User: How does this starting antibody Fv sit on the toxin HigB-2?

Target: MDGDELLYFVYLDEFQDDWKSIYSDDSDELSLWALEMLIMSDPEGPPIVAGTGGLRKVRFAIAESDQGKSGGVRVCYAYFAEYHIILMMMAYPKNRKDNLSANDKAGIKKYLAITEKWLEQKSRRKPRG

Starting design: VH: QVQLQESGPGLVKPSETLSLTCAVSGYSVNSFGDWGWIRQPPGKGLEWIGSIDVLGIPYYNPSLKSRVTISVDTSKNQFSLKLSSVTAADTAVYYCAGMYLRYRGVFNWGQGTLVTVSS VL: QSVLTQPPSVSAAPGQKVTISCSGSSSFVGLRGLSWYQQLPGTAPKRLIYDSSKRPSGIPDRFSGSKSGTSATLGITGLQTGDEADYYCGTSGRFNRWVFGGGTKLEIK

Structure prediction before any mutation:
Amino acid sequence: MDGDELLYFVYLDEFQDDWKSIYSDDSDELSLWALEMLIMSDPEGPPIVAGTGGLRKVRFAIAESDQGKSGGVRVCYAYFAEYHIILMMMAYPKNRKDNLSANDKAGIKKYLAITEKWLEQKSRRKPRG
Amino acid sequence: QVQLQESGPGLVKPSETLSLTCAVSGYSVNSFGDWGWIRQPPGKGLEWIGSIDVLGIPYYNPSLKSRVTISVDTSKNQFSLKLSSVTAADTAVYYCAGMYLRYRGVFNWGQGTLVTVSS
Amino acid sequence: QSVLTQPPSVSAAPGQKVTISCSGSSSFVGLRGLSWYQQLPGTAPKRLIYDSSKRPSGIPDRFSGSKSGTSATLGITGLQTGDEADYYCGTSGRFNRWVFGGGTKLEIK
Repeated sequence: MDGDELLYFVYLDEFQDDWKSIYSDDSDELSLWALEMLIMSDPEGPPIVAGTGGLRKVRFAIAESDQGKSGGVRVCYAYFAEYHIILMMMAYPKNRKDNLSANDKAGIKKYLAITEKWLEQKSRRKPRG
Repeated sequence: QVQLQESGPGLVKPSETLSLTCAVSGYSVNSFGDWGWIRQPPGKGLEWIGSIDVLGIPYYNPSLKSRVTISVDTSKNQFSLKLSSVTAADTAVYYCAGMYLRYRGVFNWGQGTLVTVSS
Repeated sequence: QSVLTQPPSVSAAPGQKVTISCSGSSSFVGLRGLSWYQQLPGTAPKRLIYDSSKRPSGIPDRFSGSKSGTSATLGITGLQTGDEADYYCGTSGRFNRWVFGGGTKLEIK
């Protein structure tokens, strides 16, 4: 085995809707690919948002594009390092403040804990011959 | 060995819902891998319909948009496809399949089932 | 239209070598793993090559895969009449959609 394990991105419906509202051209693979490359370069670089149990925020802009409409995007994700999974949770333009309430953070924490437990169960059931 | 087998009606009337089930054997549908549906109109190429990932999040071909639902029944070790409001253009061989996103490739295909949309 | 482009057909004689190309953007071919599938007449596709160049167990070494830039290539040497089939490249794309080339019919003459 070459030891090259790629991070595997999964996308909540909310993230998919957010992304389409920011990048309206569904055929534009380059912007999403650029975001994925940014996250893969340092998935643990952004600190975990306190009270969320694993939510991270990264700033994203397409320096290579002349489209201009991505002038600053915040992307929230969780990284399940043991499973090589990036969960893309939401995105919003930088001119929109993101005020997560204590209830929002607690809900995210519960969701991420359930997700990790679920991934642990799947890992135990993935024997390869 | 992982084996996939499609089942469902081979004839569907226009405007009705096409409904297929994929039985998975030799492996748990709730284990690793993404599960999905691909169709092939007679004499034509492969078209991805949709899939469901390791977290239960579905993904759908934009060209089929709101007509598609994919779901998993872990108690029966099956996953399913519903395609609503069908027309003759939906006539195709339908394959269920498992995808391993680590390799970005389908690791297993069902045998395929022809669904004809005709009045 | 497919975002992965394959020639519609290729042909060669038994015993010869053929290559089948699969071209796309760098986000599909250059930077992603890519698989090849063989579909014999009247059958389901089966995996020939995964992760661009790896062969599953049971696939003979006369089938090979490689990629360079925005192009991937399936190579088949020692052609046999049983190799007459449709060949597809495939990968995954935005929001984990599954992506297939348009297919290449290999004719053995």

Reply: All structures and binding outcomes here are computational predictions from a model, not measurements. Numbering is sequential along each chain.

VH covers the target strand bearing Tyr8 and Val10, with VH Leu55 also reaching the helix around target Trp118. VL Phe95 sits among target Tyr11, Phe15, Gln16, Trp19 and Leu32, while other VL residues meet target Glu29 and Trp33.

User: What does VH D53E/Y100D do in the first round?

Reply: It ranks about level with the start, which remains the parent. The longer VH Glu53 packs on target Val10 as aspartate does, and neither residue at VH 100 makes steady contact. The pose shifts and VH Arg104 gains a salt bridge to target Glu36, without net benefit.

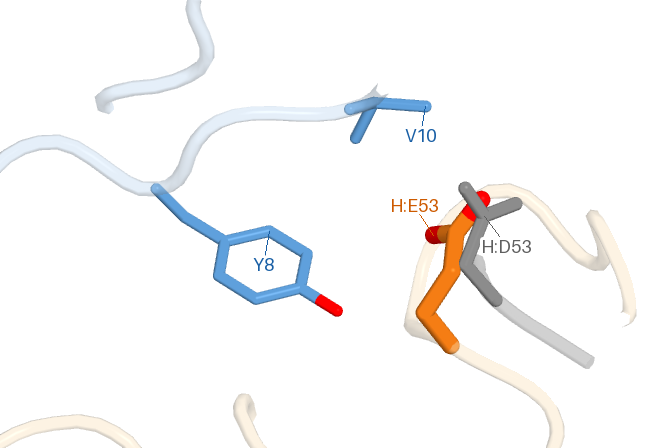
VH D53E beside target Tyr8 and Val10, with the old side chain gray, the new one orange and target residues blue. The close-ups each come from a single predicted structure, whose polar contacts are dashed; the discussion ignores those that don't recur across predictions.

User: And VH F32I with VL R97Y?

Reply: The score sees no real difference, so the parent stays. VH Ile32 packs against target Tyr8 and Ile85, where phenylalanine has no steady partner. VL Tyr97 gives up arginine's salt bridge to target Glu29 and only grazes Gln16 and Lys20. Gain and loss may cancel.

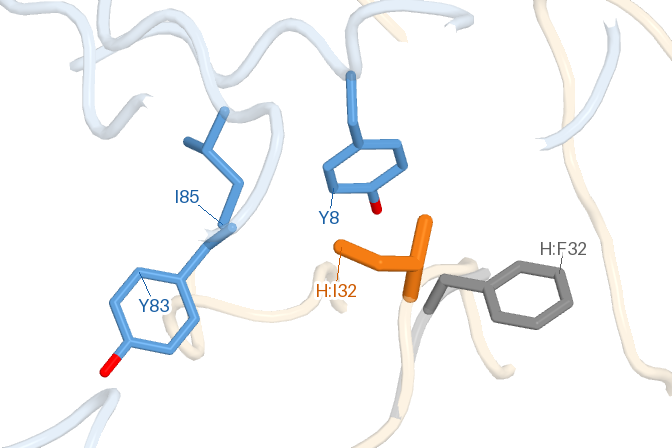
VH F32I near target Tyr8, Tyr83 and Ile85, with the old binder overlaid on the new pose.

User: How about VH D53E with VL L31I?

Reply: This pair ranks worse and is dropped. VH Glu53 touches target Tyr8 as well as Val10, and VL Ile31 lies on target Trp33 as leucine does. The contacts don't explain the decline.

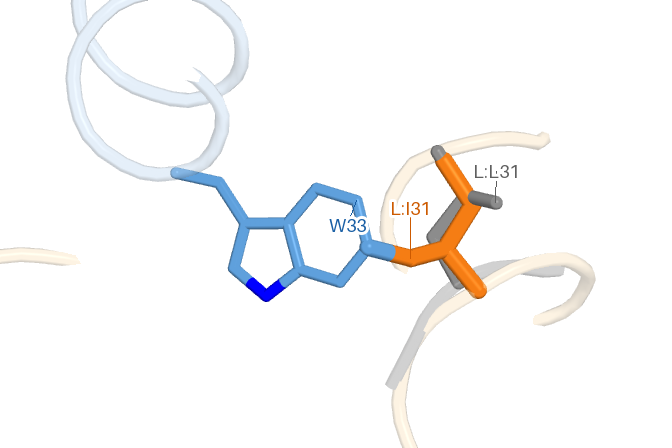
VL L31I against target Trp33, with the old binder overlaid on the new pose.

User: What happens with VL F95Y/R97H?

Reply: It is inferior by the score. VL Tyr95 keeps most of phenylalanine's partners but trades target Phe15 for Lys20. VL His97 has no steady contact, and VL Arg94 loses its backbone hydrogen bond to target Glu29. Since losing Arg97 is tolerated alongside VH F32I, the added hydroxyl in a largely nonpolar pocket is a plausible, unproven cause.

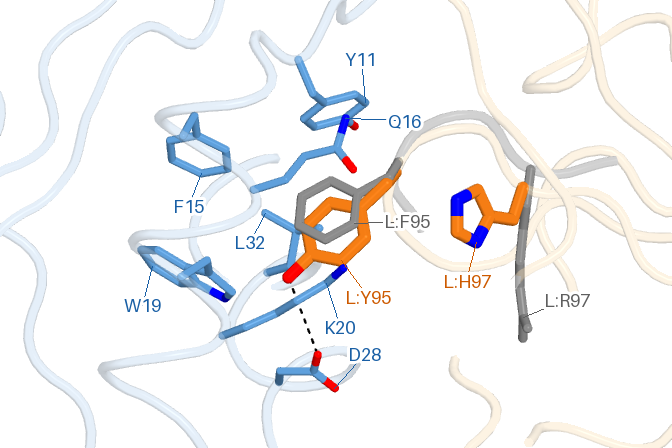
VL F95Y/R97H with target Tyr11, Phe15, Trp19, Lys20 and Leu32.

User: And the round with VH N30D/Y100D?

Reply: It ranks far better and becomes the parent. VH Asp30 still packs on target Lys122, though without asparagine's hydrogen bonds, and VH Asp100 makes no steady contact. In a shifted pose, VH Phe32 packs on target Tyr8, the VH Gly33 backbone hydrogen-bonds to it, and VH Arg102 reaches target Leu6. Negative charge may suit the basic stretch around target Lys122, but neither mutation can be credited alone.

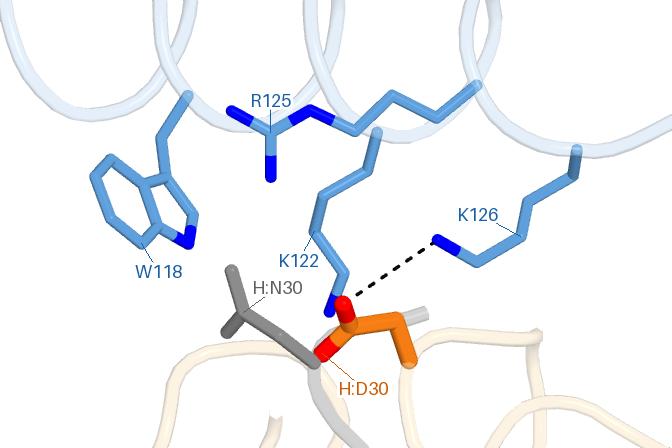
VH N30D near target Trp118, Lys122, Arg125 and Lys126.

User: What about VH G33L with VL R97G?

Reply: By the model, it is less likely to bind than the new parent. VH Leu33 loses glycine's backbone bond to target Tyr8, and VL Gly97 cannot make the salt bridge to target Glu29. The pose moves, taking VH Phe32 off Tyr8 too. Leucine may be too bulky for this loop's approach, though either mutation could be responsible.

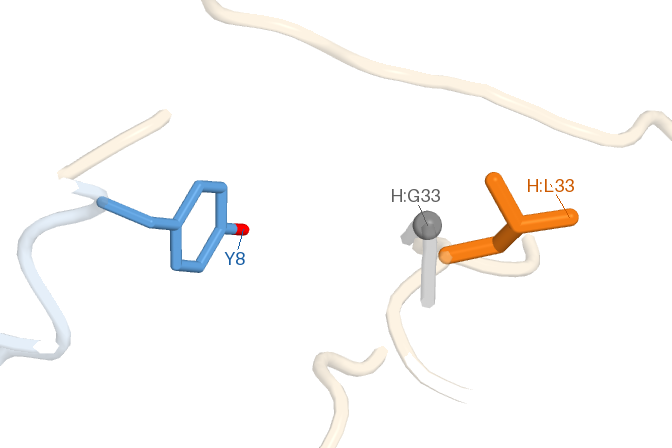
VH G33L beside target Tyr8.

User: How does VH I57S with VL R32P fare?

Reply: It ranks far worse, and the model cannot place it confidently. In the parent, VH Ile57 covers target Val10, Tyr11 and Leu12, while VL Arg32 only brushes target Glu29 and Trp33. Serine would remove nonpolar packing and proline could distort CDR-L1, but both explanations are inferences.

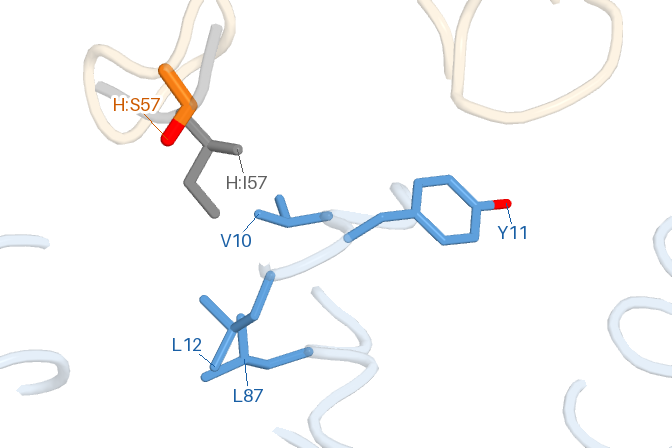
VH I57S with target Val10, Tyr11, Leu12 and Leu87.

User: And VH D30A/D34F?

Reply: This is predicted to weaken binding greatly. VH Ala30 still touches target Lys122, but VH Phe34 loses aspartate's hydrogen bond and packing with target Tyr8. VH Gly33 and Val54 also let go of that tyrosine. The disruption around Tyr8 points toward D34F, although the lost charge at VH 30 may contribute.

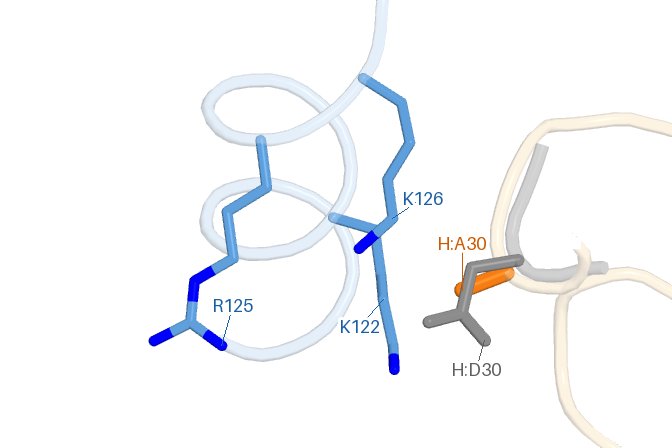
VH D30A near target Lys122, Arg125 and Lys126.

User: What comes of the round with VH G33L/I57Y?

Reply: It is far inferior by the score. VH Leu33 again lacks the backbone bond to target Tyr8. VH Tyr57 keeps target Tyr11 and Leu12 and adds hydrogen bonds to Asp13, but leaves Val10. Those polar contacts may be a poor exchange for nonpolar cover, though G33L clouds the comparison.

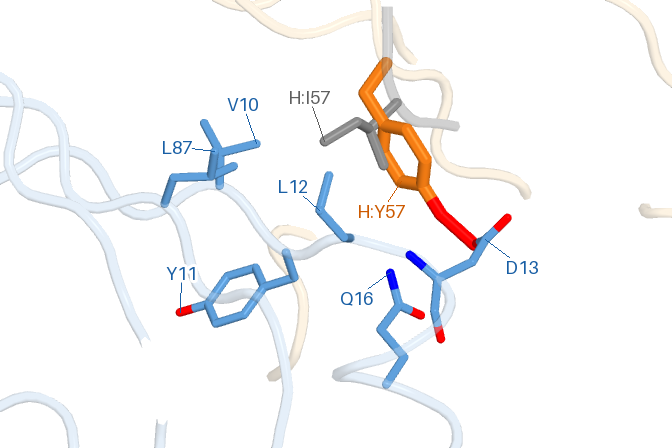
VH I57Y with target Val10, Tyr11, Leu12 and Asp13.

User: What about VH D30N with VL P56A?

Reply: The ranking hardly moves, and the parent stays. VH Asn30 packs on target Lys122 like aspartate, and VL 56 has no steady contact either way. So the charge at VH 30 seems dispensable here. That hints at Y100D behind the earlier gain, though it brings none when paired with D53E.

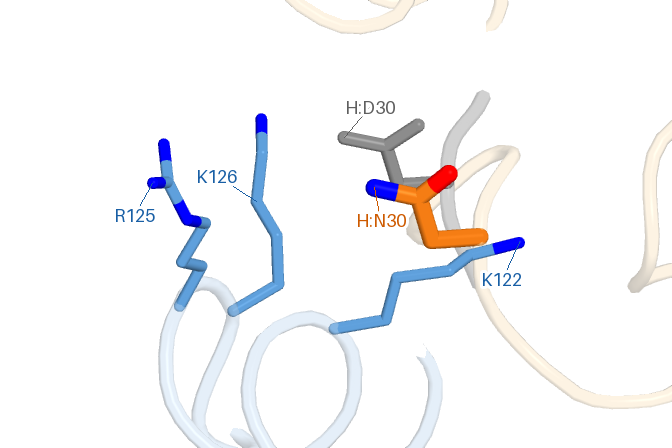
VH D30N near target Lys122, Arg125 and Lys126.

User: And VL R94L/F95I?

Reply: The model finds it much less likely to bind. VL Leu94 packs on target Glu29 and Trp33 but loses the backbone bond to Glu29. VL Ile95 keeps target Tyr11, Gln16 and Leu32 while missing Phe15, Trp19 and Lys20. The pose shifts, and VH Phe32 and Gly33 leave target Tyr8. Isoleucine probably underfills the aromatic pocket, and leucine offers nothing to the nearby acids.

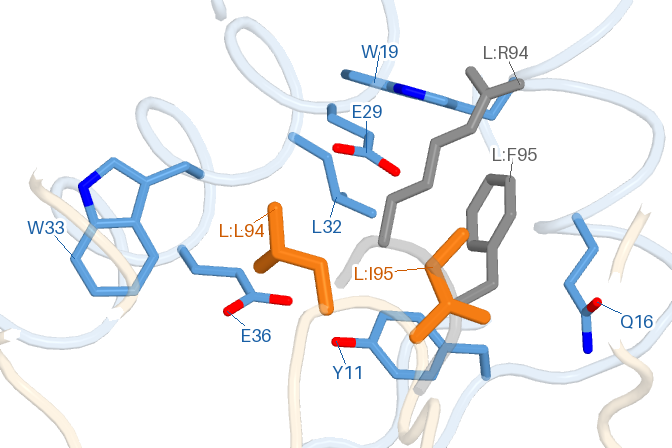
VL R94L/F95I with target Tyr11, Trp19, Glu29, Leu32 and Trp33.

User: What does VH L101I/R104Y do?

Reply: It is superior by the score and takes over as the parent. VH Ile101 packs on target Tyr8 as leucine does. Whereas VH Arg104 only skims target Glu36, Tyr104 packs on Tyr8 and hydrogen-bonds to the backbone of target Leu7 and Phe9. As the pose shifts, VH Phe32 and Gly33 release Tyr8, and Phe32 settles on target Leu119 and Lys122. Tyrosine's ring and hydroxyl appear to suit this strand, though the round doesn't separate the mutations.

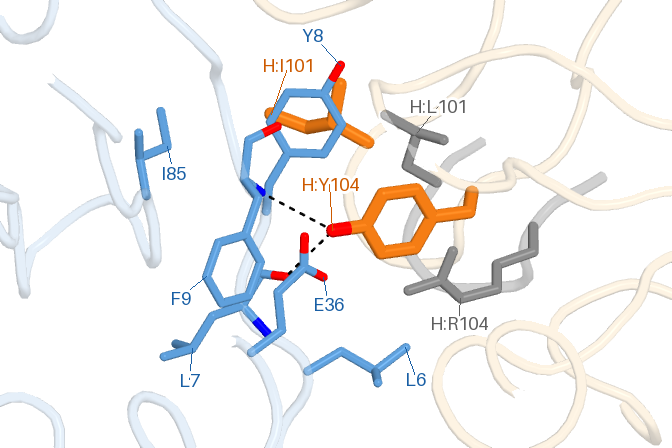
VH L101I/R104Y with target Leu7, Tyr8, Phe9 and Glu36.

User: How about VH S31T/G33D?

Reply: It roughly ties with the parent and is not kept. Where serine barely reaches, VH Thr31 makes a backbone hydrogen bond to target Lys122 and packs on Arg125. Glycine at VH 33 now has no steady contact, whereas Asp33 forms a salt bridge with target Arg128, as does VH Asp100. Losses elsewhere may offset this, including the bond from VH Tyr104 to target Phe9.

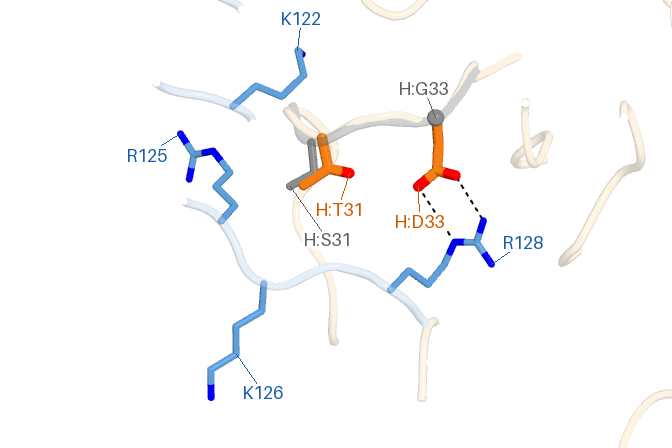
VH S31T/G33D near target Lys122, Arg125, Lys126 and Arg128.

User: And VH Y103T with VL L31Y?

Reply: Predicted binding is essentially unchanged, so the parent stays. VH Thr103 loses only a faint touch on target Leu6. VL Tyr31 keeps leucine's packing on target Trp33, Met37 and Met40 and adds a hydrogen bond to Glu36. Meanwhile, bonds from VH Tyr104 to target Phe9 and from VL Ser27 to Trp33 disappear.

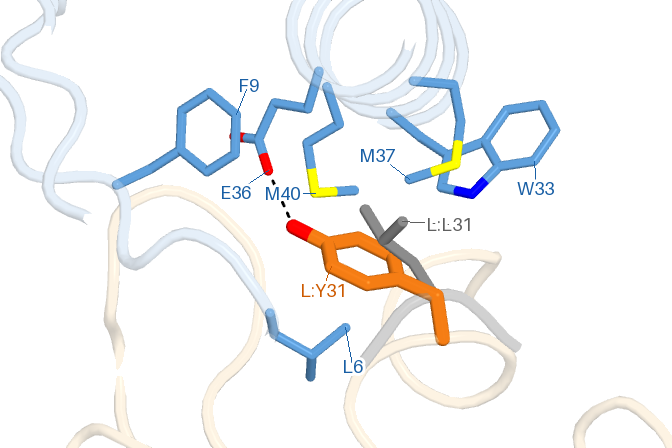
VL L31Y with target Trp33, Glu36, Met37 and Met40.

User: Which design comes out on top?

Reply: The one carrying VH N30D/Y100D/L101I/R104Y, with VL unchanged. It ranks far better than the start, and its interface is confidently predicted.

Its sequence: VH: QVQLQESGPGLVKPSETLSLTCAVSGYSVDSFGDWGWIRQPPGKGLEWIGSIDVLGIPYYNPSLKSRVTISVDTSKNQFSLKLSSVTAADTAVYYCAGMDIRYYGVFNWGQGTLVTVSS VL: QSVLTQPPSVSAAPGQKVTISCSGSSSFVGLRGLSWYQQLPGTAPKRLIYDSSKRPSGIPDRFSGSKSGTSATLGITGLQTGDEADYYCGTSGRFNRWVFGGGTKLEIK

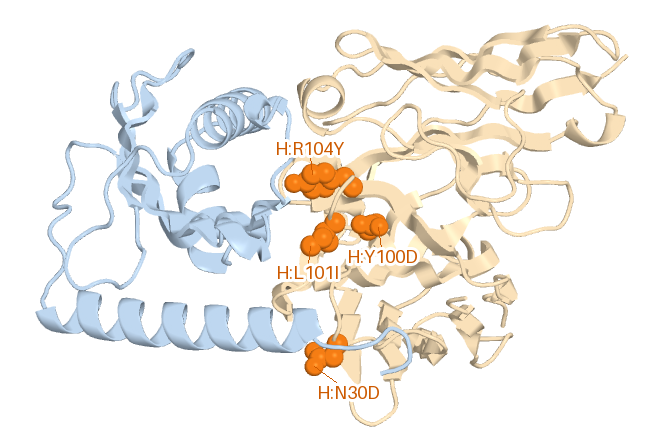
The whole final complex, with the target pale blue, the binder pale orange and side chains that differ from the start as orange spheres.

User: What does this target want from a binder?

Reply: The predictions favor a close grip on the strand around target Tyr8, with a small hydrogen-bonding side chain at VH Asp34, nonpolar packing from VH Ile101, and VH Tyr104 reaching the backbone. Aliphatic VH Val54, Leu55 and Ile57 cover the surface spanning target Val10, Leu12, Trp118 and Leu119. Phenylalanine suits the pocket at VL 95, and VL Phe28 and Leu31 lie on target Trp33.

Charges complement the edges: VH Asp30 meets target Lys122 and Arg125, while VL Arg32 and Arg94 meet target Glu36 and Asp28. Extra salt bridges do not reliably improve the ranking, however. The model also favors keeping VH Asp100, for reasons its contacts leave unclear.

Judging only from paired mutations, the predictions favor avoiding leucine at VH 33, phenylalanine at VH 34, serine or tyrosine at VH 57, proline at VL 32, leucine at VL 94, and tyrosine or isoleucine at VL 95.